User: My target is a serine protease from Glycomyces, or possibly one domain of it.

Target sequence: MRKLAAAALGAAALAAMTPAPAHAEPIPVDPGIGSGVGAGFLYLEVDREQGATERAVLACPSGQGHARGEEACIQLTAVDGEIGALEAADGMCTKEHDPVTLKGFGIWEGRFVYYEGDFGNHCEGTLATGGTLFDIAAD

Starting minibinder sequence: GKLKKFAGEDMSKETQKEFIKRLLAKFDEYQKENDLDQNEIAEKIKDEFFELYEEIIEENEND

Predicted structure:
């Protein structure tokens, strides 16, 4: 019978009980995160003067129907579904003249919404409308 | 066109939930069809949207 009371006392260190409070102050970089994502349903269209028209739907808050739908719903929430009020995104586009019309309509928080905008090409129109919502032709 | 005419109208949140629920049910139904691509599905959902919109207007006048 060899019962060595292993003096593991020295390892009782002690400081392991710093459960940093969940009260950490990580700075939210996206002011829309955690503010409650709005409910809506949108039909989206990229109408190309020379080329195929691309179409998608977006249901919020789930993001269903759209490859980047959760991000798009967050952006729309920040502007109460007003597509034309979306903040232009940073990015690089060619200056190629390949005209498109971006169209969106549906309902947002009980209100019917409508948007139509003309752009010199799809890249420019996508960036002008937040960089996500009209990114529907990427397949 | 017709799209601009409904902009700015309101519906109750209960009506919106039913509207969205019916559109999503149709979206799921069309996604199960073998021959429809995303573009065709979205176009069909656009048509469903207009049909449901007209139904809601008639209900509002049914009083």
């Amino acid at each position: 019978m060899r019962k060595l009371a292993a003096a593991a006392l020295g390892a009782a260190a002690l400081a392991a009980m710093t459960p940093a409070p969940a009260h950490a102050e990580p700075i939210p970089v996206d002011p829309g995160i955690g503010s409650g994502v709005g409910a809506g349903f949108l039909y989206l269209e990229v109408d190309r003067e020379q080329g195929a028209t691309e179409r998608a739907v977006l249901a919020c808050p789930s993001g269903q129907g759209h490859a980047r739908g959760e991000e798009a719903c967050i952006q729309l929430t920040a502007v109460d579904g007003e597509i034309g009020a979306l903040e232009a995104a940073d990015g690089m586009c060619t200056k190629e003249h390949d005209p498109v019309t971006l169209k969106g309509f549906g309902i947002w928080e009980g209100r019917f919404v409508y948007y139509e905008g003309d752009f010199g090409n799809h890249c420019e129109g996508t960036l002008a409308t937040g960089g996500t919502l009209f990114d529907i032709a990427a397949d | 066109g017709k799209l601009k005419k409904f902009a700015g109208e309101d519906m109750s949140k209960e009506t919106q939930k039913e509207f969205i629920k019916r559109l999503l049910a149709k979206f799921d139904e069309y996604q199960k069809e073998n021959d429809l691509d995303q573009n065709e599905i979205a176009e069909k959902i656009k048509d469903e949207f207009f049909e449901l919109y007209e139904e809601i207007i008639e209900e509002n006048e049914n009083d």

What is the site like?

Reply: The target's strands present Phe41, Tyr43, Val57, Phe105 and Tyr114, and a neighbouring loop adds Ile107 and Phe112. Charged residues, including Arg55 and Glu116, accompany this largely hydrophobic surface. All structures and binding outcomes here are computed, not measured.

User: Does the binder attach better after F6Y+F19M+Y53F?

Reply: Yes, it is predicted to attach better, and this variant becomes the working design. Binder Tyr6 and Phe53 still rest against target Phe112, while Met19 in the second helix gives up phenylalanine's contact with target Ile107. These contacts don't explain the gain.

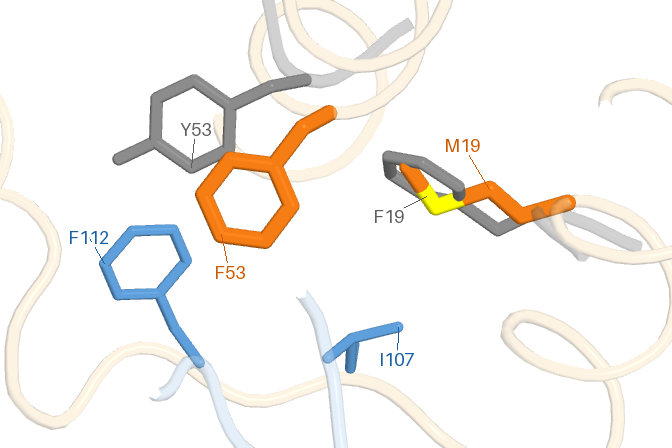
Y53F and F19M beside target Ile107 and Phe112, with old side chains gray, new ones orange and target residues blue. Here and below, any dashes link polar atoms that lie close in one sampled model; the description keeps to bonds found in a majority of the models.

User: Is Y6E+F50Y a help, a hindrance or neither?

Reply: Neither, in the prediction, so the working design stays. Binder Glu6 lets go of target Phe112, while Tyr50 keeps the aromatic contact with target Phe105. The binder shifts, trading first-helix contacts for others along its second and third helices, which may even out.

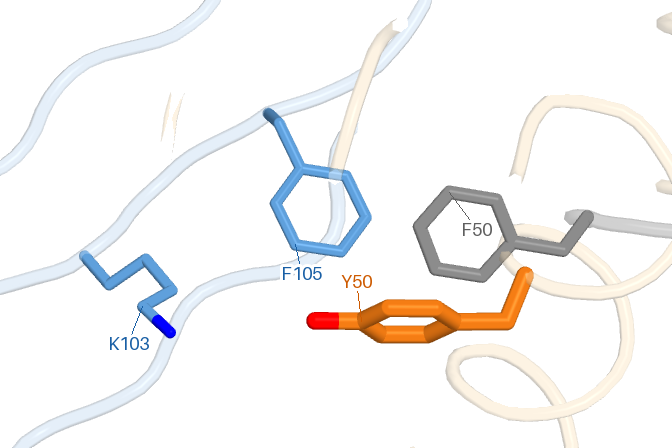
F50Y with target Lys103 and Phe105.

User: What is the impact of Y6R+D10T+Q38F?

Reply: Predicted binding strength falls sharply. Binder Arg6 still meets target Phe112, and Thr10 only grazes the target, as aspartate did. Phe38, formerly a marginal glutamine, reaches target Gly65, while binder Asp28 loses its hydrogen bond to target Gln64. The new ring may disturb that edge, but no mutation is isolated.

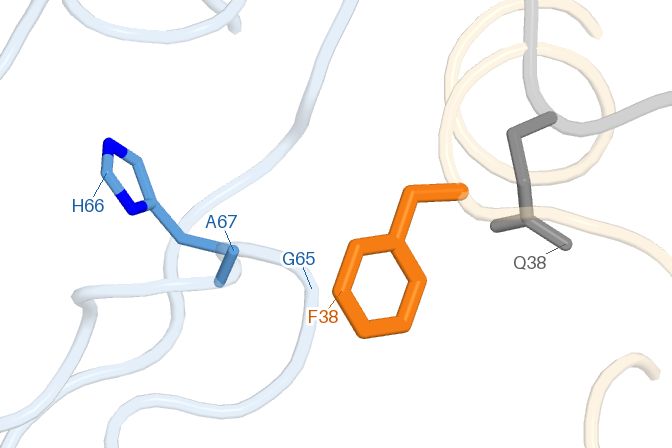
Q38F with target Gly65, His66 and Ala67.

User: Any binding benefit from M11Y+L24V?

Reply: None. It is a major predicted liability, with no reliable placement of the binder. Its Met11 had nestled against target Ile107 and hydrogen-bonded backbone to backbone with Gly110, while its Leu24 touched target Phe41, Ala59 and Gln64. Tyrosine may be too bulky, or valine too short.

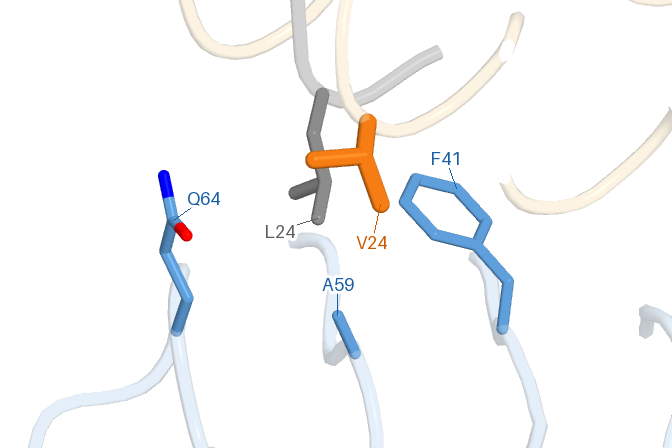
L24V laid onto the earlier design's pose, with target Phe41, Ala59 and Gln64.

User: Tell me if N39L+E43A compromises binding.

Reply: Yes, severely, according to the prediction. In the binder's third helix, Asn39 hydrogen-bonded to the backbone of target Thr53 and Arg55. Leucine's side chain cannot, and merely leans on Arg55. Ala43 largely loses glutamate's contact with that arginine, so this patch probably prefers polar partners.

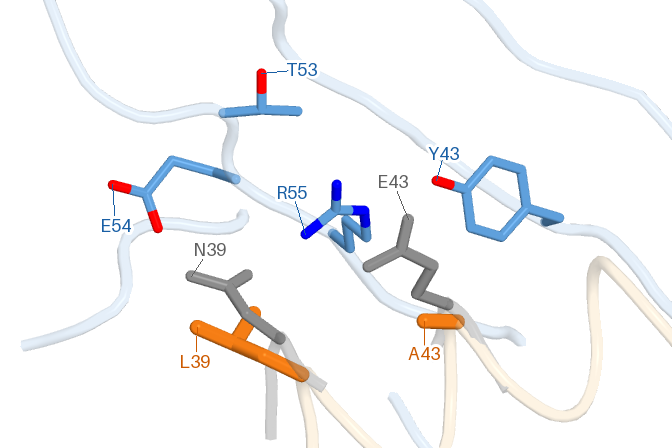
N39L and E43A with target Tyr43, Thr53, Glu54 and Arg55.

User: Does L3K+E9G make it attach better?

Reply: No, it is expected to attach less well. Binder Leu3 covered target Phe105, Phe112 and Tyr114, whereas charged lysine finds no lasting contact. Gly9 loses the backbone hydrogen bond to target Phe112, perhaps because glycine loosens the binder's loop.

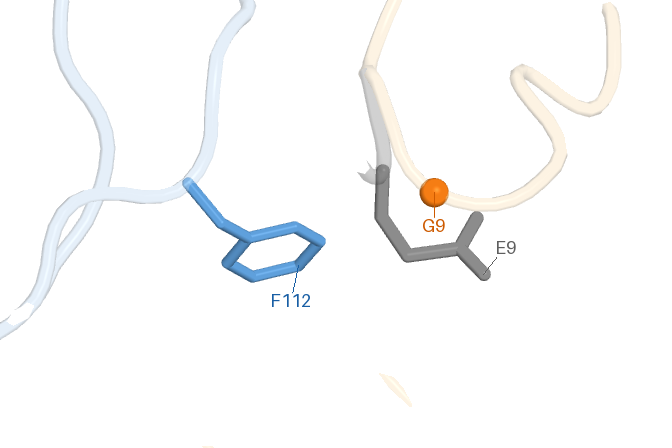
E9G with target Phe112.

User: What's your verdict on L3F+D10R?

Reply: A predicted help, and this is now the working design. Binder Phe3 keeps leucine's aromatic partners and adds target Gly106. Arg10, replacing a barely engaged aspartate, hydrogen-bonds to the backbone of target Glu109 and lies along Arg111 despite their like charges. Binder Gly8 also gains a backbone bond to target Phe112. Both broader packing and a better-anchored loop could contribute.

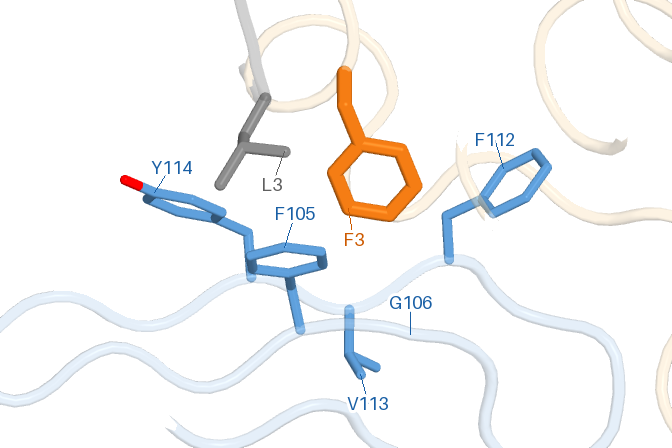
L3F with target Phe105, Gly106, Phe112, Val113 and Tyr114.

User: How does R10Q+F27G+A42W affect binding strength?

Reply: It drops steeply in the model. Binder Gln10 loses arginine's contacts, and Gly27 removes the ring that covered target Val57, Gln64 and Gly65. Trp42 touches target Arg55 and Val57, but binder Asn39 comes away from Arg55, suggesting crowding where alanine fitted.

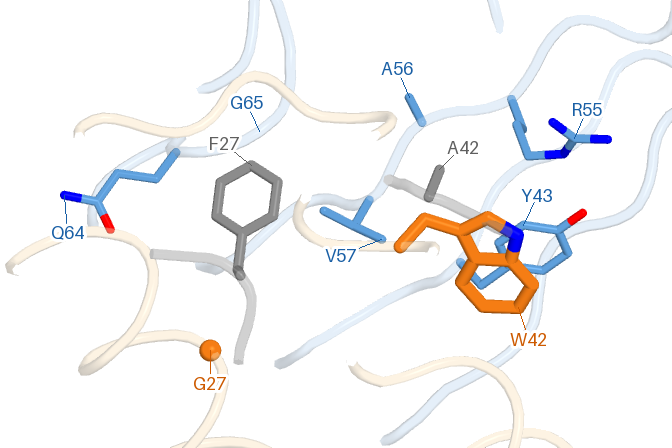
A42W and F27G with target Tyr43, Arg55, Ala56, Val57, Gln64 and Gly65.

User: Is there a benefit from K4R+F49M?

Reply: No, it is a predicted liability. Binder Arg4 preserves lysine's salt bridge to target Glu116 and adds a hydrogen bond to Tyr114. Met49 keeps target Phe105 but trades Gly106 and Ile107 for Phe41 and Tyr43. Losing the ring beside the target's loop is the likelier cost.

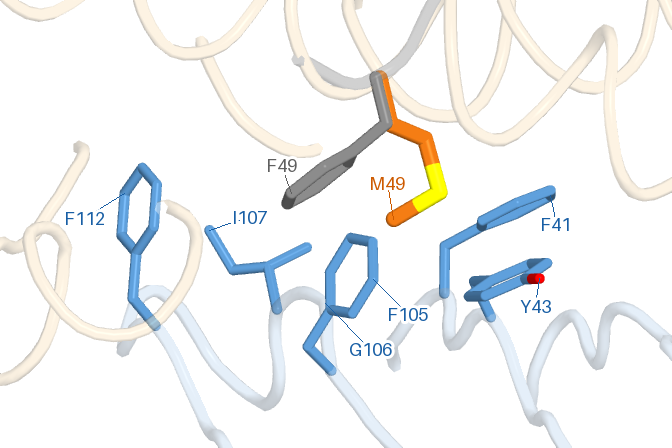
F49M with target Phe41, Tyr43, Phe105, Gly106, Ile107 and Phe112.

User: Does R10Y+Q16E+A42M compromise binding?

Reply: Yes, modelled binding suffers badly. Binder Tyr10 and Glu16 both lose their predecessors' hydrogen bonds to the backbone of target Glu109, and Glu16 puts a negative charge near that acidic residue. Met42 adds target Val57, but binder Asn39 again leaves Arg55, as it did with tryptophan at 42.

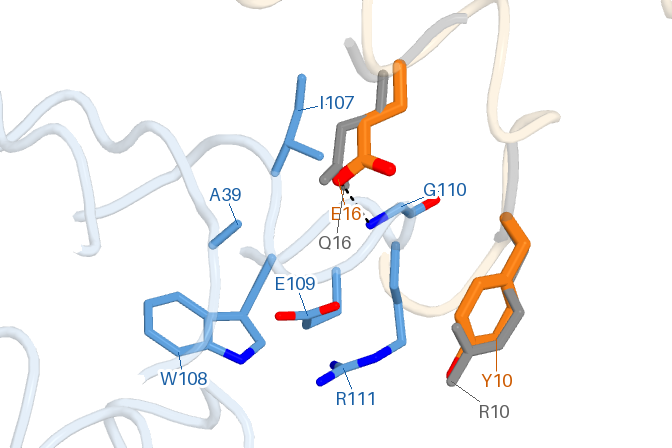
Q16E and R10Y with target Ala39, Ile107, Trp108, Glu109, Gly110 and Arg111.

User: Does it attach better with Q16N+L24R?

Reply: Yes, it is predicted to, and both mutations enter the working design. The shorter binder Asn16 gives up glutamine's hydrogen bonds and touches only target Gly110. Arg24 leaves target Phe41 to meet Pro28, form a salt bridge with Asp30 and hydrogen-bond to Gln64. Those polar links plausibly drive the gain, though neither mutation appears alone.

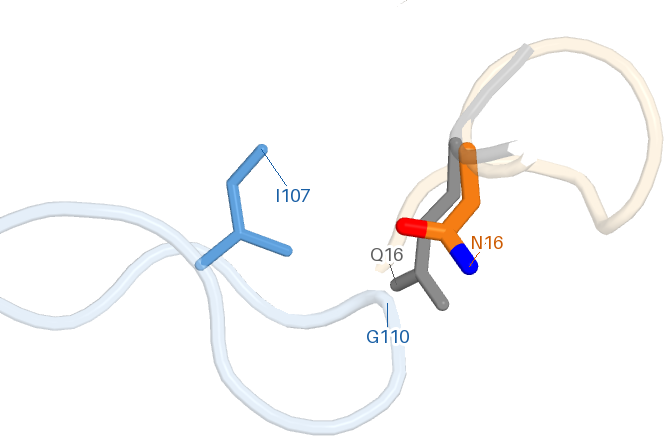
Q16N with target Ile107 and Gly110, the old binder laid onto the new pose.

User: Does I20L+F49M help or hinder?

Reply: It hinders greatly in the prediction. Binder Leu20 loses isoleucine's contact with target Ile107. Met49 abandons target Phe105, Gly106, Ile107 and Phe112 for Val57 as the binder shifts. Both variants with Met49 fare worse, suggesting that the ring helps seat the binder.

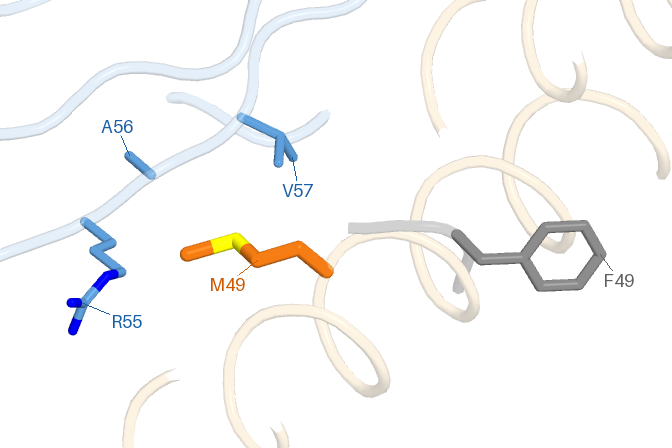
F49M with target Arg55, Ala56 and Val57, the old binder laid onto the new pose.

User: Identify the impact of K4E+E9L+K46L.

Reply: Computed binding strength decreases greatly, and the binder moves. Its Glu4 loses target Tyr114 and the salt bridge to Glu116, a plausible cost of reversing the charge. Leu9 keeps the backbone bond to target Phe112, and Leu46 keeps lysine's packing against target Tyr43 and Phe105.

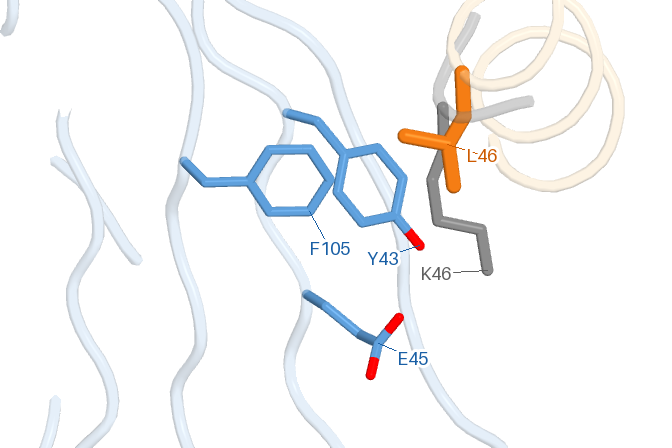
K46L with target Tyr43, Glu45 and Phe105.

User: Any benefit from K46L+E55D?

Reply: None, and the predicted loss is large. Binder position 55 has no stable target contact either way. Leu46 keeps its packing and removes a positive charge near target Arg55, yet the binder's Lys4 salt bridge and an Asn39 hydrogen bond disappear. The local contacts leave this unexplained.

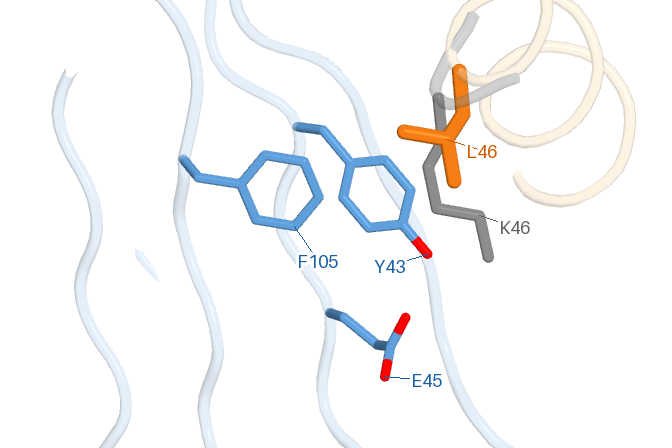
K46L with target Tyr43, Glu45 and Phe105.

User: Tell me whether K4E+I20L compromises binding.

Reply: Yes, heavily, in the model. Binder Glu4 still touches target Tyr114 but probably repels its former salt-bridge partner, Glu116. Leu20 swaps target Ile107 for Phe41, and the binder's loop loses its backbone bonds to target Phe112.

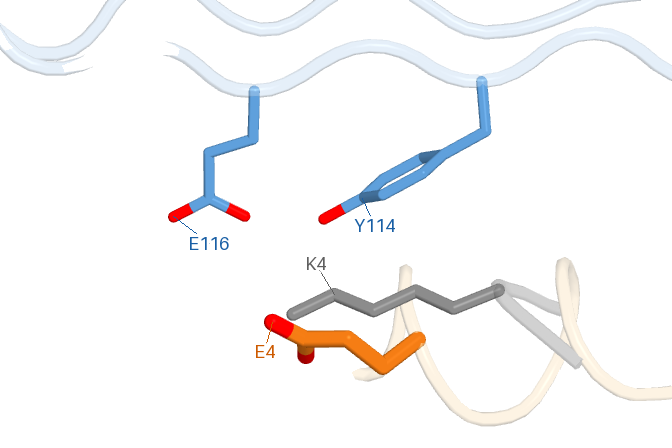
K4E with target Tyr114 and Glu116.

User: Does it attach better after E9L+I20L+E58K?

Reply: No, it is predicted to attach far less well, and no dependable pose emerges. Binder Glu9 had bonded to the backbone of target Phe112, Ile20 touched target Ile107, and Glu58 had no regular partner. Every variant with Leu20 does poorly, but other mutations always accompany it.

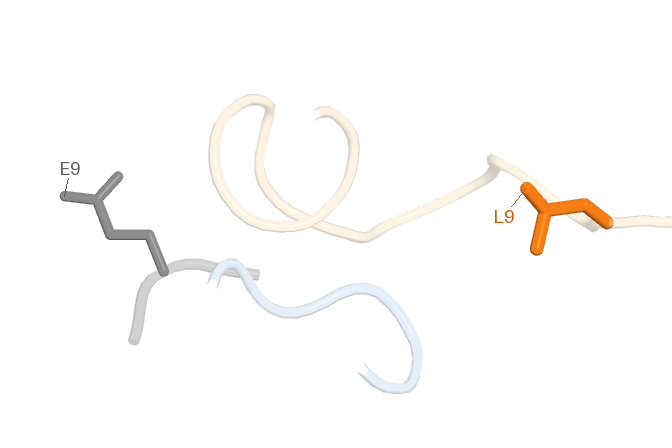
E9L laid onto the earlier design's pose, with no target residue close enough to draw.

User: Which design comes out best?

Reply: The one carrying L3F+F6Y+D10R+Q16N+F19M+L24R+Y53F. Its predicted binding is far better than the starting design's, with a confidently modelled interface.

Final sequence: GKFKKYAGERMSKETNKEMIKRLRAKFDEYQKENDLDQNEIAEKIKDEFFELFEEIIEENEND

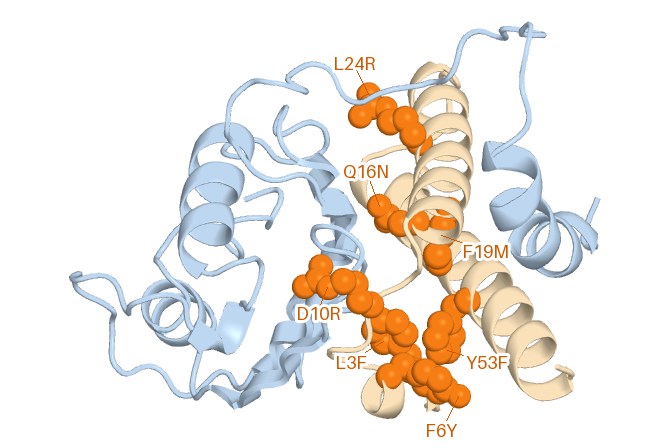
The final complex, target pale blue and binder pale orange, with side chains that differ from the start as orange spheres.

User: What does this target want from a binder?

Reply: The predictions favor a hydrophobic centre. Binder Phe3, Phe49, Phe50 and Phe53, with Met11, Met19 and Ile20, cover the target's Phe105, Ile107, Phe112 and Tyr114. Binder Leu23, Phe27 and Ile45 cover target Phe41 and Val57.

Around that centre, they favor positive side chains at binder positions 4 and 24, facing target Glu116 and Asp30, and a binder loop that hydrogen-bonds to the target backbone from Glu109 to Phe112, helped by Arg10. Near target Arg55, they favor polar Asn39 and Glu43, small Ala42 and retaining Lys46.

They disfavor lysine at binder position 3, glutamate at 4, leucine at 20 or 46, bulk at 42, and losing the rings at 27 or 49. Because the mutations come in groups, each individual preference remains an inference.